# Mutating a minibinder against a trafficking protein particle complex subunit

The target was a trafficking protein particle complex subunit from the grasses (Poaceae), or possibly one domain of it. The binder was an 86-residue helical minibinder.

Target sequence: MASTACFVIVSKNDIPIYEAEVGSAPKKEDLAYQHQFILHAALDVVQDLAWSTNAMFLKSVDRFNDLVVSGYVTAGHVRFMLLHDSRSEDGIKSFFQEVHELYIKIFLNPLYLPGSRITSSHFDTKVRALARRYL

Starting binder sequence: MGEYFRLLDEIERWINEQRIPSKDKEDLRSLVEYIRRYTRRIEKKKDPERKRSMIEPLRAFIQFLIYLAEKTLREAEEARRRGGHN

Structure prediction before any mutation:
Amino acid sequence: MASTACFVIVSKNDIPIYEAEVGSAPKKEDLAYQHQFILHAALDVVQDLAWSTNAMFLKSVDRFNDLVVSGYVTAGHVRFMLLHDSRSEDGIKSFFQEVHELYIKIFLNPLYLPGSRITSSHFDTKVRALARRYL
Amino acid sequence: MGEYFRLLDEIERWINEQRIPSKDKEDLRSLVEYIRRYTRRIEKKKDPERKRSMIEPLRAFIQFLIYLAEKTLREAEEARRRGGHN
Repeated sequence: MASTACFVIVSKNDIPIYEAEVGSAPKKEDLAYQHQFILHAALDVVQDLAWSTNAMFLKSVDRFNDLVVSGYVTAGHVRFMLLHDSRSEDGIKSFFQEVHELYIKIFLNPLYLPGSRITSSHFDTKVRALARRYL
Repeated sequence: MGEYFRLLDEIERWINEQRIPSKDKEDLRSLVEYIRRYTRRIEKKKDPERKRSMIEPLRAFIQFLIYLAEKTLREAEEARRRGGHN
């Protein structure tokens, strides 16, 4: 039974600002490291695609075995990335769109420094609830 | 960039020669091919700054591949030793 779902938000400067394991956590440290490698390697593909398309949702930017990386690029070049085991395309798109709404509220908060880590527990709780709903 | 391709070829040959379960060999070979694809992307980049920023991660991932291959062999050897004690 496939259960991988690792979600990351990356700033325009390629710095991770939010990370959440929203599926089953890897039991092995080696597997967790491999997942981070795949997400990092996929950033290059997302960057190239963002310059070549107006679409925000990028359903499949990279693959490794049964794992797929999906992406979502905002107008400010913040990227949402999900490493998953071939979950529903419509579900992933809906998840990204709803997280984008939450992110906009963070970005517009005058106390938030753009590009800094998102440490709000409220945001984290809502992201995880959205993952349960759509992923 | 040729040096990284030769290194990946050598690692793959080493993996194929070891007494490691077939599934583990296939998993390791998949990782080799993924890293080889990443190396090809670096090679095709026109921007020297982007190429440089991708090389440090490449070295780290090749080091991880070597570590994982050696660990997998050690675990396979340990399993064979335990299976011989009944």

The site on the target combined a helical face, running from Asp30 to Asp48, with a neighboring strand and loop, Asp62 to Asn65. Target Phe37, Ile38, Ala41 and Phe64 offered nonpolar surface, while Asp30, Asp44, Asp48 and Asp62 supplied negative charge. The binder faced this site with its second and third helices.

All structures were predicted, and every effect on binding was computed from them rather than measured. Each step was made on, and compared with, the parent sequence, meaning the best design up to that point. Mutated residues always belonged to the binder.

Step 1. Tyr38, which lay in helix 2 against target Ala41, was mutated to Trp. Taken on its own, the mutation appeared binding-neutral in the prediction, and the parent sequence was kept. Trp38 still met only target Ala41, so the larger ring apparently found little more to cover. Binder Arg41 exchanged its hydrogen bond to the backbone of target Ala41 for a salt bridge with target Asp48.

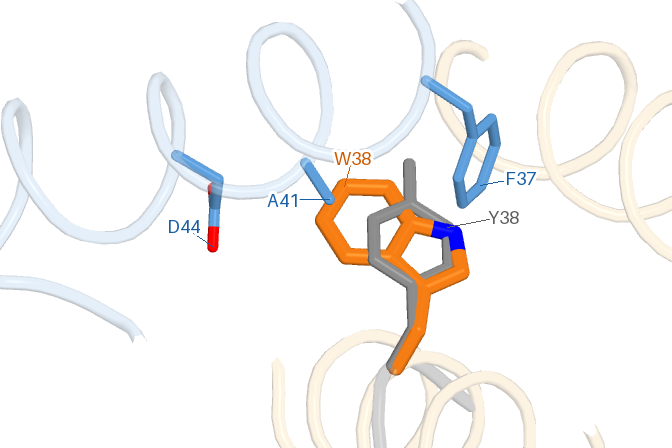
Tyr38 to Trp beside target Phe37, Ala41 and Asp44, with the old side chain gray, the new one orange and target residues blue. The close-ups each come from a single predicted structure, whose polar contacts are dashed; some don't hold up in repeat predictions, and the text doesn't count them.

Step 2. Arg41 in helix 2 and Arg50 in helix 3 were both mutated to Glu. Each had formed a salt bridge with target Asp44; the first also touched target Ala41 and Val45, and the second target Gln47 and Asp48. With both mutations, engagement was predicted to be severely impaired. No reliable bound arrangement emerged. Repulsion from the target's aspartates was a plausible cause, although the effects of the two mutations could not be separated.

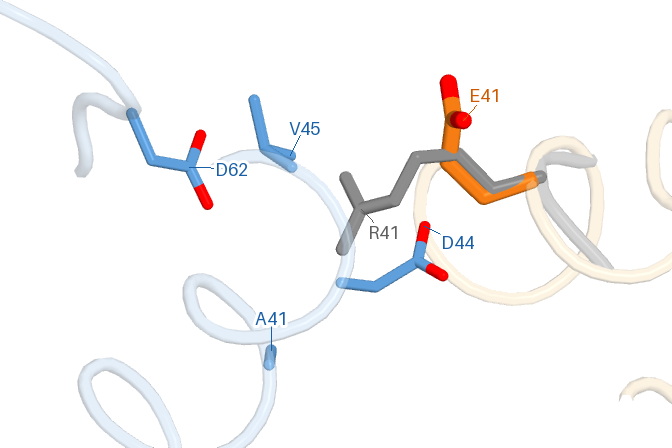
Arg41 to Glu, overlaid on the parent's pose, near target Ala41, Asp44, Val45 and Asp62.

Step 3. Leu31, resting on target Phe64 from helix 2, was mutated to Tyr. The direction of predicted binding was downward. Tyr31 kept that contact and reached target Gln34, while binder Phe61 gained target Ala41. These added contacts did not explain the decline.

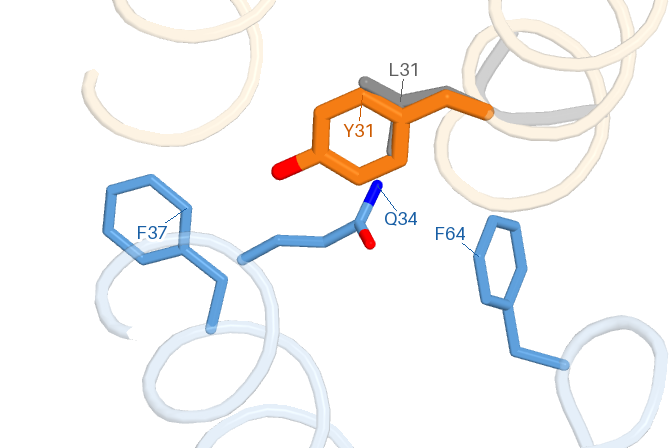
Leu31 to Tyr with target Gln34, Phe37 and Phe64.

Step 4. Ile35 to Leu, in helix 2, was combined with His85 to Pro, in a loop near the chain's end. Neither original residue touched the target consistently. When both changes were made, predicted binding went up, and the variant became the parent sequence. Leu35 settled against target Phe37, while Pro85 made no lasting contact. Binder Tyr38 also reached target Phe37, binder Leu31 gained target Gln34, and binder Arg41 switched its salt bridge from target Asp44 to Asp62. Better nonpolar packing may have helped, but neither mutation was tested alone.

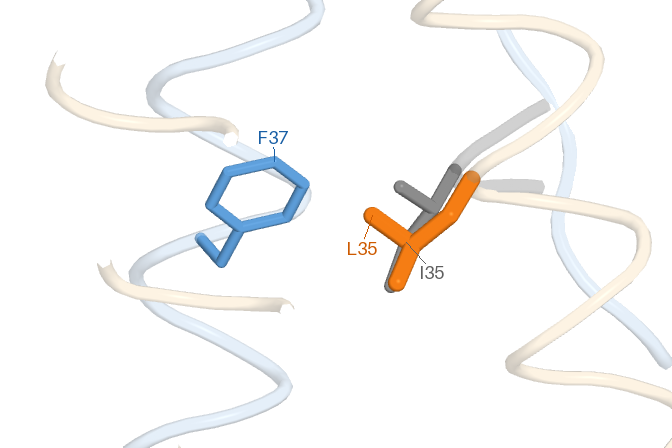
Ile35 to Leu beside target Phe37.

Step 5. Leu31 to Val was paired with Leu68 to Phe. Leu31 had touched target Gln34 and Phe64, and Leu68, in helix 3, target Asp30. The variant was expected to bind far less tightly than the parent sequence. The shorter Val31 no longer reached target Gln34, and Phe68 gained no new partner. Lost reach, valine's weaker helix preference or the bulk of the new ring could each have contributed.

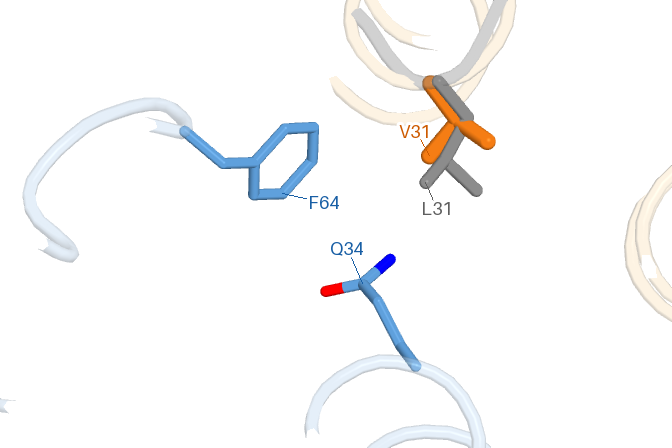
Leu31 to Val with target Gln34 and Phe64.

Step 6. Tyr34 to Phe was made together with Phe61 to His. From helix 2, Tyr34 had covered target Phe37, Ile38 and Phe64 and hydrogen-bonded to target Asp62; from helix 3, Phe61 had met target Tyr33, Gln34 and Phe37. In the computed assessment, the variant bound less strongly than the parent sequence. Phe34 retained the packing and added target Ala41 but, lacking a hydroxyl, lost the hydrogen bond. His61 lost target Gln34. Either the missing hydroxyl or the more polar histidine ring might have been responsible.

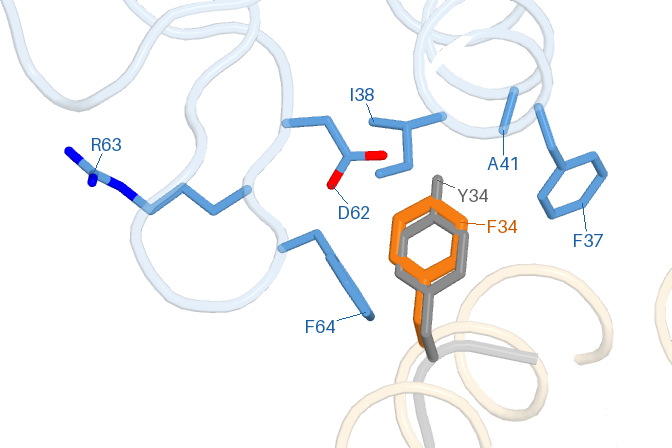
Tyr34 to Phe among target Phe37, Ile38, Asp62 and Phe64.

Step 7. Arg50 was mutated to Val. The arginine had formed salt bridges with target Asp44 and Asp48, hydrogen-bonded to the former's backbone and leaned on target Gln47. By itself, the mutation appeared to favor binding in the model, and it was carried forward. Val50 had no persistent target contact, but binder Arg41 returned from target Asp62 to Asp44, against which binder Lys45 now also packed. Arg50 may have been redundant among basic side chains competing for one acidic patch.

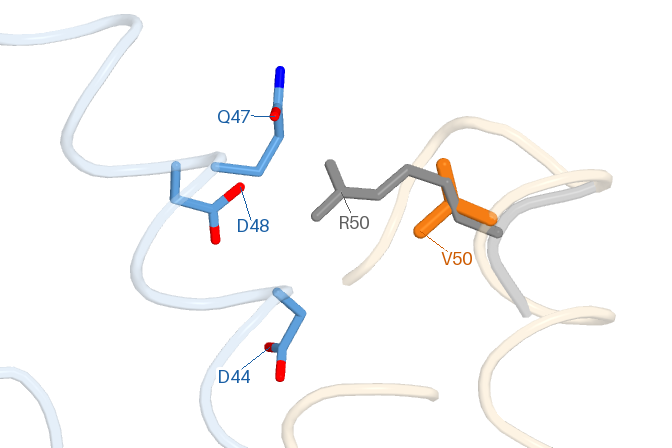
Arg50 to Val near target Asp44, Gln47 and Asp48.

Step 8. Leu35, which lay against target Phe37, was mutated to Gln. Once the binder took on this change, its predicted engagement was impaired. Gln35 only grazed that ring, and binder Phe61 lost target Tyr33 and Gln34. A polar amide was probably a poorer neighbor than leucine for this nonpolar surface.

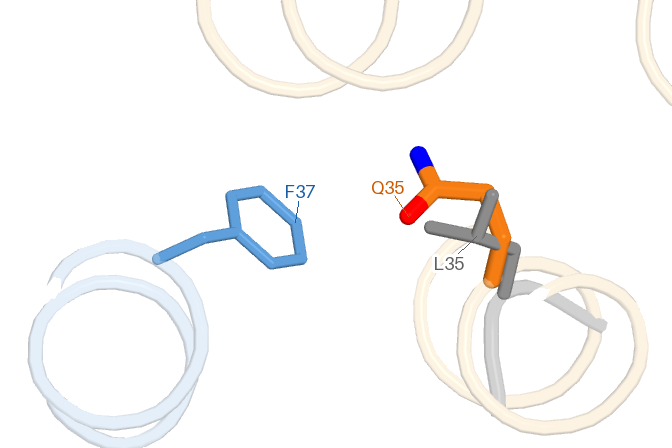
Leu35 to Gln beside target Phe37.

Step 9. Met54 to Gln and Glu70 to Lys were introduced in helix 3. Met54 had packed against target Asp44, whereas Glu70 had no regular partner on the target. Computed binding moved sharply downward. Gln54 hydrogen-bonded to target Asp44 and Lys70 remained unengaged, while binder Leu31 and Phe61 both lost target Gln34. The new bond may not have repaid the lost packing, but an indirect effect of the charge reversal was also possible.

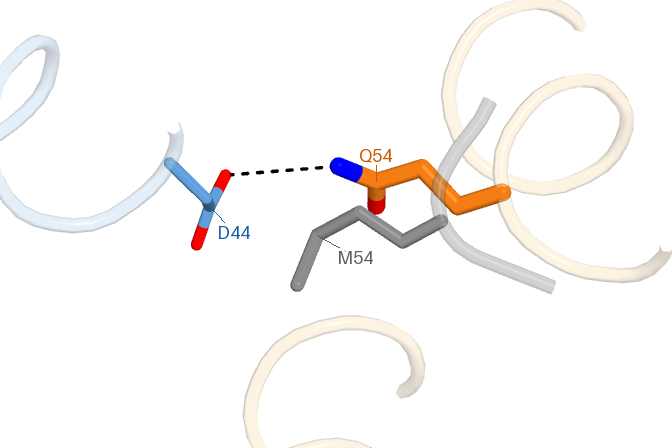
Met54 to Gln beside target Asp44.

Step 10. Phe61, in contact with target Tyr33, Gln34 and Phe37, was mutated to Lys. With this change, modelled binding went down steeply. Lys61 lay along target Phe37 and Ala41 and hydrogen-bonded to target His40, but binder Leu31, Tyr34 and Phe64 all lost some packing. The ring had likely supported a wider nonpolar cluster that a flexible, charged chain could not maintain.

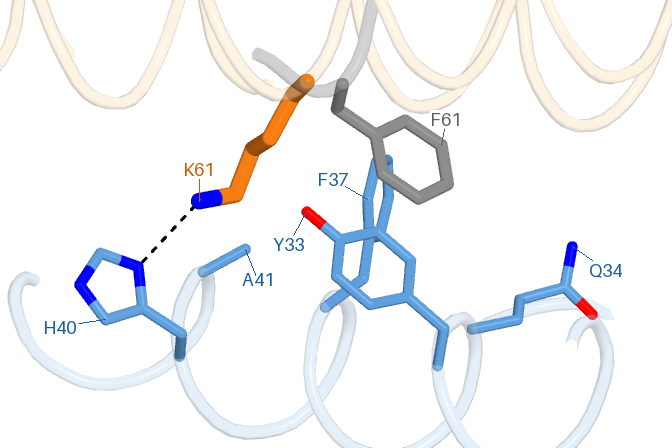
Phe61 to Lys with target Tyr33, Gln34, Phe37, His40 and Ala41.

Step 11. Met54, resting on target Asp44, was mutated to Lys. Taken alone, this mutation was expected to give looser binding than the parent sequence. Lys54 formed a salt bridge with target Asp44, while binder Lys45 stopped packing there. Since binder Arg41 and Lys45 already paired with that aspartate, another charge was perhaps worth less than methionine's nonpolar cover.

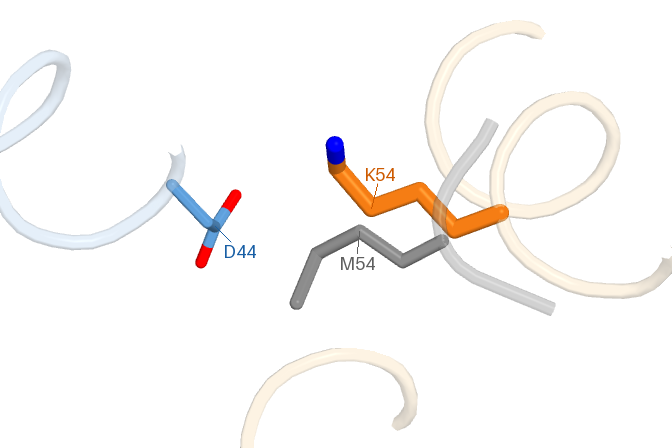
Met54 to Lys beside target Asp44.

Step 12. Binder Phe64 to Tyr was combined with Leu68 to Ile in helix 3. Both old residues had touched target Asp30, and the phenylalanine also target Tyr33. Binding was assessed as weaker than that of the parent sequence in the prediction. Tyr64 kept target Tyr33 and hydrogen-bonded to the backbone of target Asp30, which Ile68 still touched; binder Phe61 lost target Gln34. Burying a hydroxyl or placing a β-branched residue in the helix might have carried a cost.

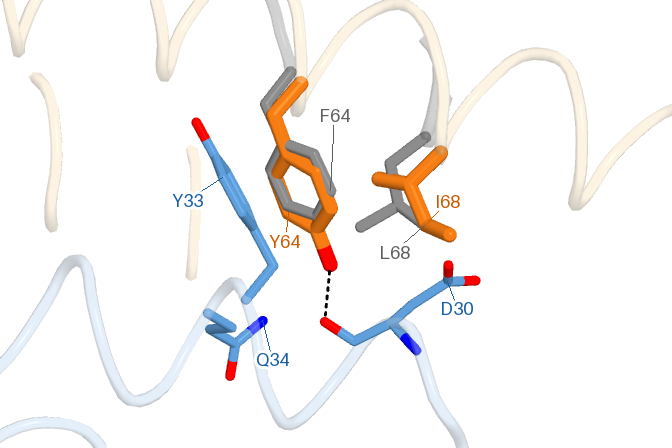
Phe64 to Tyr and Leu68 to Ile with target Asp30, Tyr33 and Gln34.

Step 13. Arg41 was mutated to Ile. It had hydrogen-bonded to the backbone of target Ala41, formed a salt bridge with target Asp44 and packed against target Asp44 and Val45. On its own, the mutation appeared to disfavor predicted binding strongly. The binder could no longer be placed with confidence, suggesting that arginine's reach and polar tip anchored this region in a way that a hydrocarbon could not.

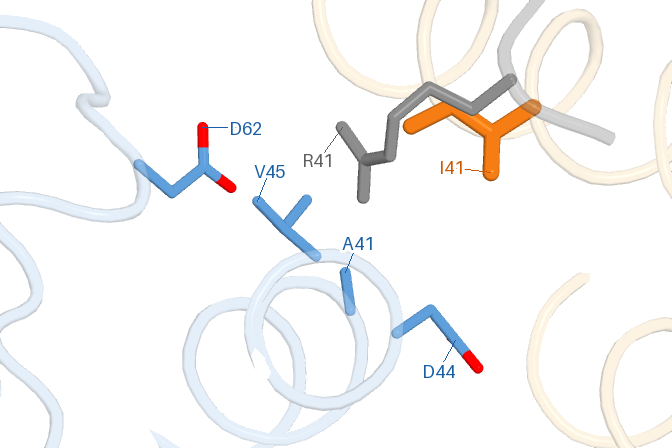
Arg41 to Ile near target Ala41, Asp44, Val45 and Asp62.

Step 14. Tyr34, which spanned target Phe37, Ile38 and Phe64 and bonded to target Asp62, was mutated to Val. A binder carrying this change was predicted to have greatly impaired engagement. Its position on the target became uncertain. Valine was probably too short to link the target's helix and strand, and it offered no hydroxyl.

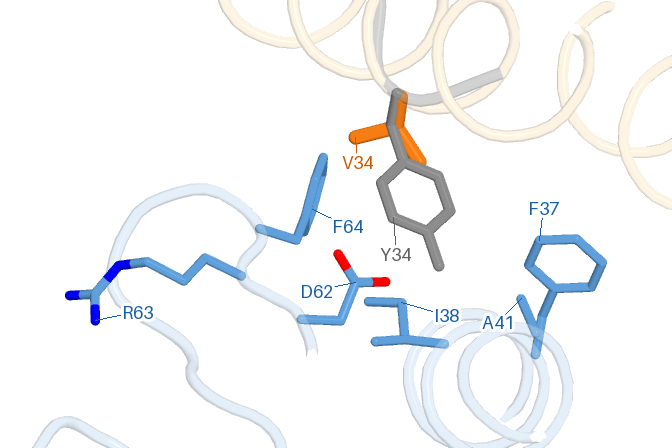
Tyr34 to Val, overlaid on the parent's pose, among target Phe37, Ile38, Asp62 and Phe64.

Step 15. Arg37 in helix 2 was mutated to Trp. It had formed a salt bridge with target Asp62 and a hydrogen bond to the backbone of target Arg63. Predicted binding showed no clear movement, and the parent sequence stood. Trp37 lay against target Val45 instead, and among other shifts binder Tyr38 gained a hydrogen bond to target His40. The new interactions seemingly offset those given up.

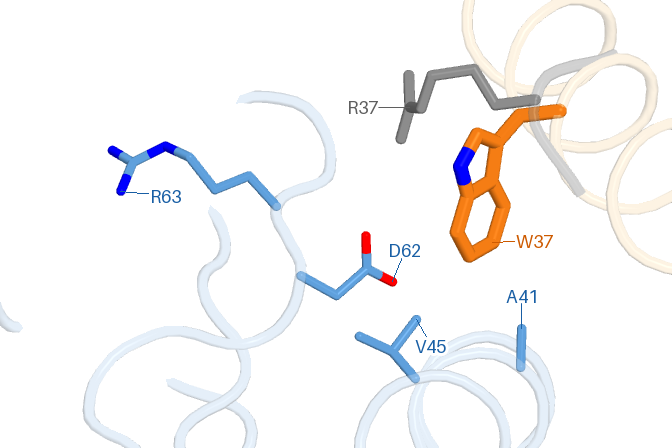
Arg37 to Trp with target Ala41, Val45, Asp62 and Arg63.

Step 16. Arg41 to Lys was joined by binder Phe64 to Lys. The arginine had engaged target Ala41, Asp44 and Val45, and the phenylalanine target Asp30 and Tyr33. When both were replaced, computed binding fell a long way. No dependable complex was obtained. Lysine may have failed to reproduce arginine's hydrogen bonding despite keeping its charge, or the loss of the aromatic ring may have dominated.

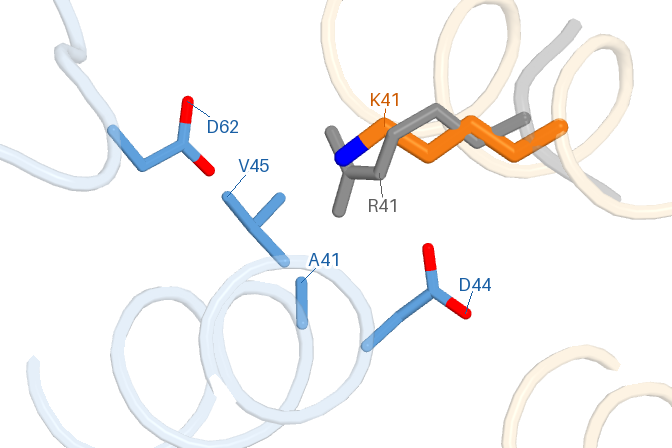
Arg41 to Lys near target Ala41, Asp44, Val45 and Asp62.

Step 17. Tyr34 and Arg41 were both mutated to Val. The first had contacted target Phe37, Ile38, Asp62 and Phe64, and the second target Ala41, Asp44 and Val45. The variant was expected to bind much less tightly than the parent sequence. Its placement was unresolved, in keeping with the earlier results for β-branched residues at each position separately.

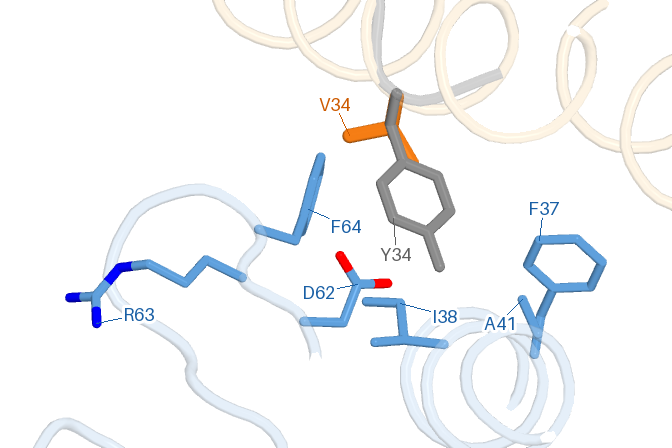
Tyr34 to Val in the double variant, overlaid on the parent's pose, with target Phe37, Ile38, Asp62 and Phe64.

Step 18. Pro57, which touched target His40 from helix 3, was mutated to Phe. In the computed assessment, the variant bound more strongly than the parent sequence, which it replaced. Phe57 covered target Phe37 and Ala41 as well as His40. Binder Phe64 also reached target Phe37, while binder Tyr34 and Leu35 left it and binder Arg37 lost its salt bridge. The ring probably filled space that proline had left open, and removing proline may also have steadied the helix.

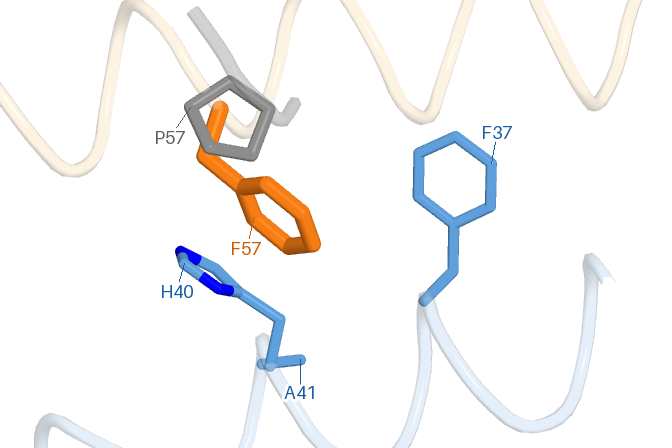
Pro57 to Phe with target Phe37, His40 and Ala41.

Step 19. Met54, still lying against target Asp44, was mutated to Asn. Taken on its own, the mutation appeared to disfavor binding in the model and was not kept. Asn54 scarcely reached the aspartate. Binder Arg37 and Arg41 gained salt bridges to target Asp62, and binder Tyr67 a hydrogen bond to target Asp30, but these apparently could not replace methionine's long nonpolar chain.

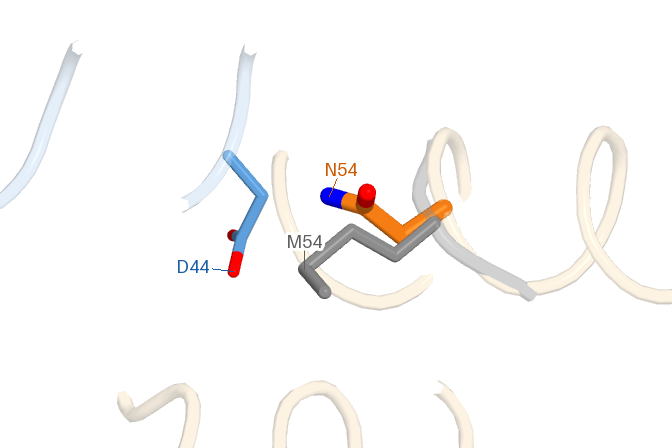
Met54 to Asn beside target Asp44.

The best design overall came from step 18 and carried Ile35 to Leu, Arg50 to Val, Pro57 to Phe and His85 to Pro. It was predicted to bind far better than the starting design, and its interface was modelled with confidence.

Final binder sequence: MGEYFRLLDEIERWINEQRIPSKDKEDLRSLVEYLRRYTRRIEKKKDPEVKRSMIEFLRAFIQFLIYLAEKTLREAEEARRRGGPN

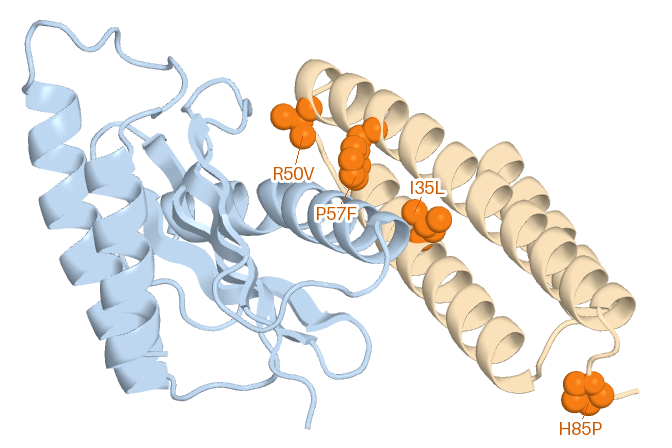
The final complex, with the target pale blue, the binder pale orange and the side chains that differ from the start as orange spheres.

The predictions favored a binder that covered the target's nonpolar surface with aromatic rings. Binder Phe57 and Phe61 converged on target Phe37, and binder Tyr34 linked target Ile38 and Phe64 while hydrogen-bonding to target Asp62. Leucine fared best among the residues tried at binder positions 31 and 35. Binder Phe64 and Leu68 also seemed worth retaining, although they were changed only in double mutations.

At the acidic patch around target Asp44, the predictions favored arginine at binder position 41 and methionine at 54. Binder Lys45 and Lys71 supplied further salt bridges but were never varied. Not every charge pair was needed: valine surpassed arginine at position 50, and tryptophan roughly matched it at 37. The changes to avoid were shortening Tyr34, replacing Arg41, making positions 41 and 50 both acidic, and putting polar side chains at 35, 54 or 61, even where they offered a new hydrogen bond or salt bridge.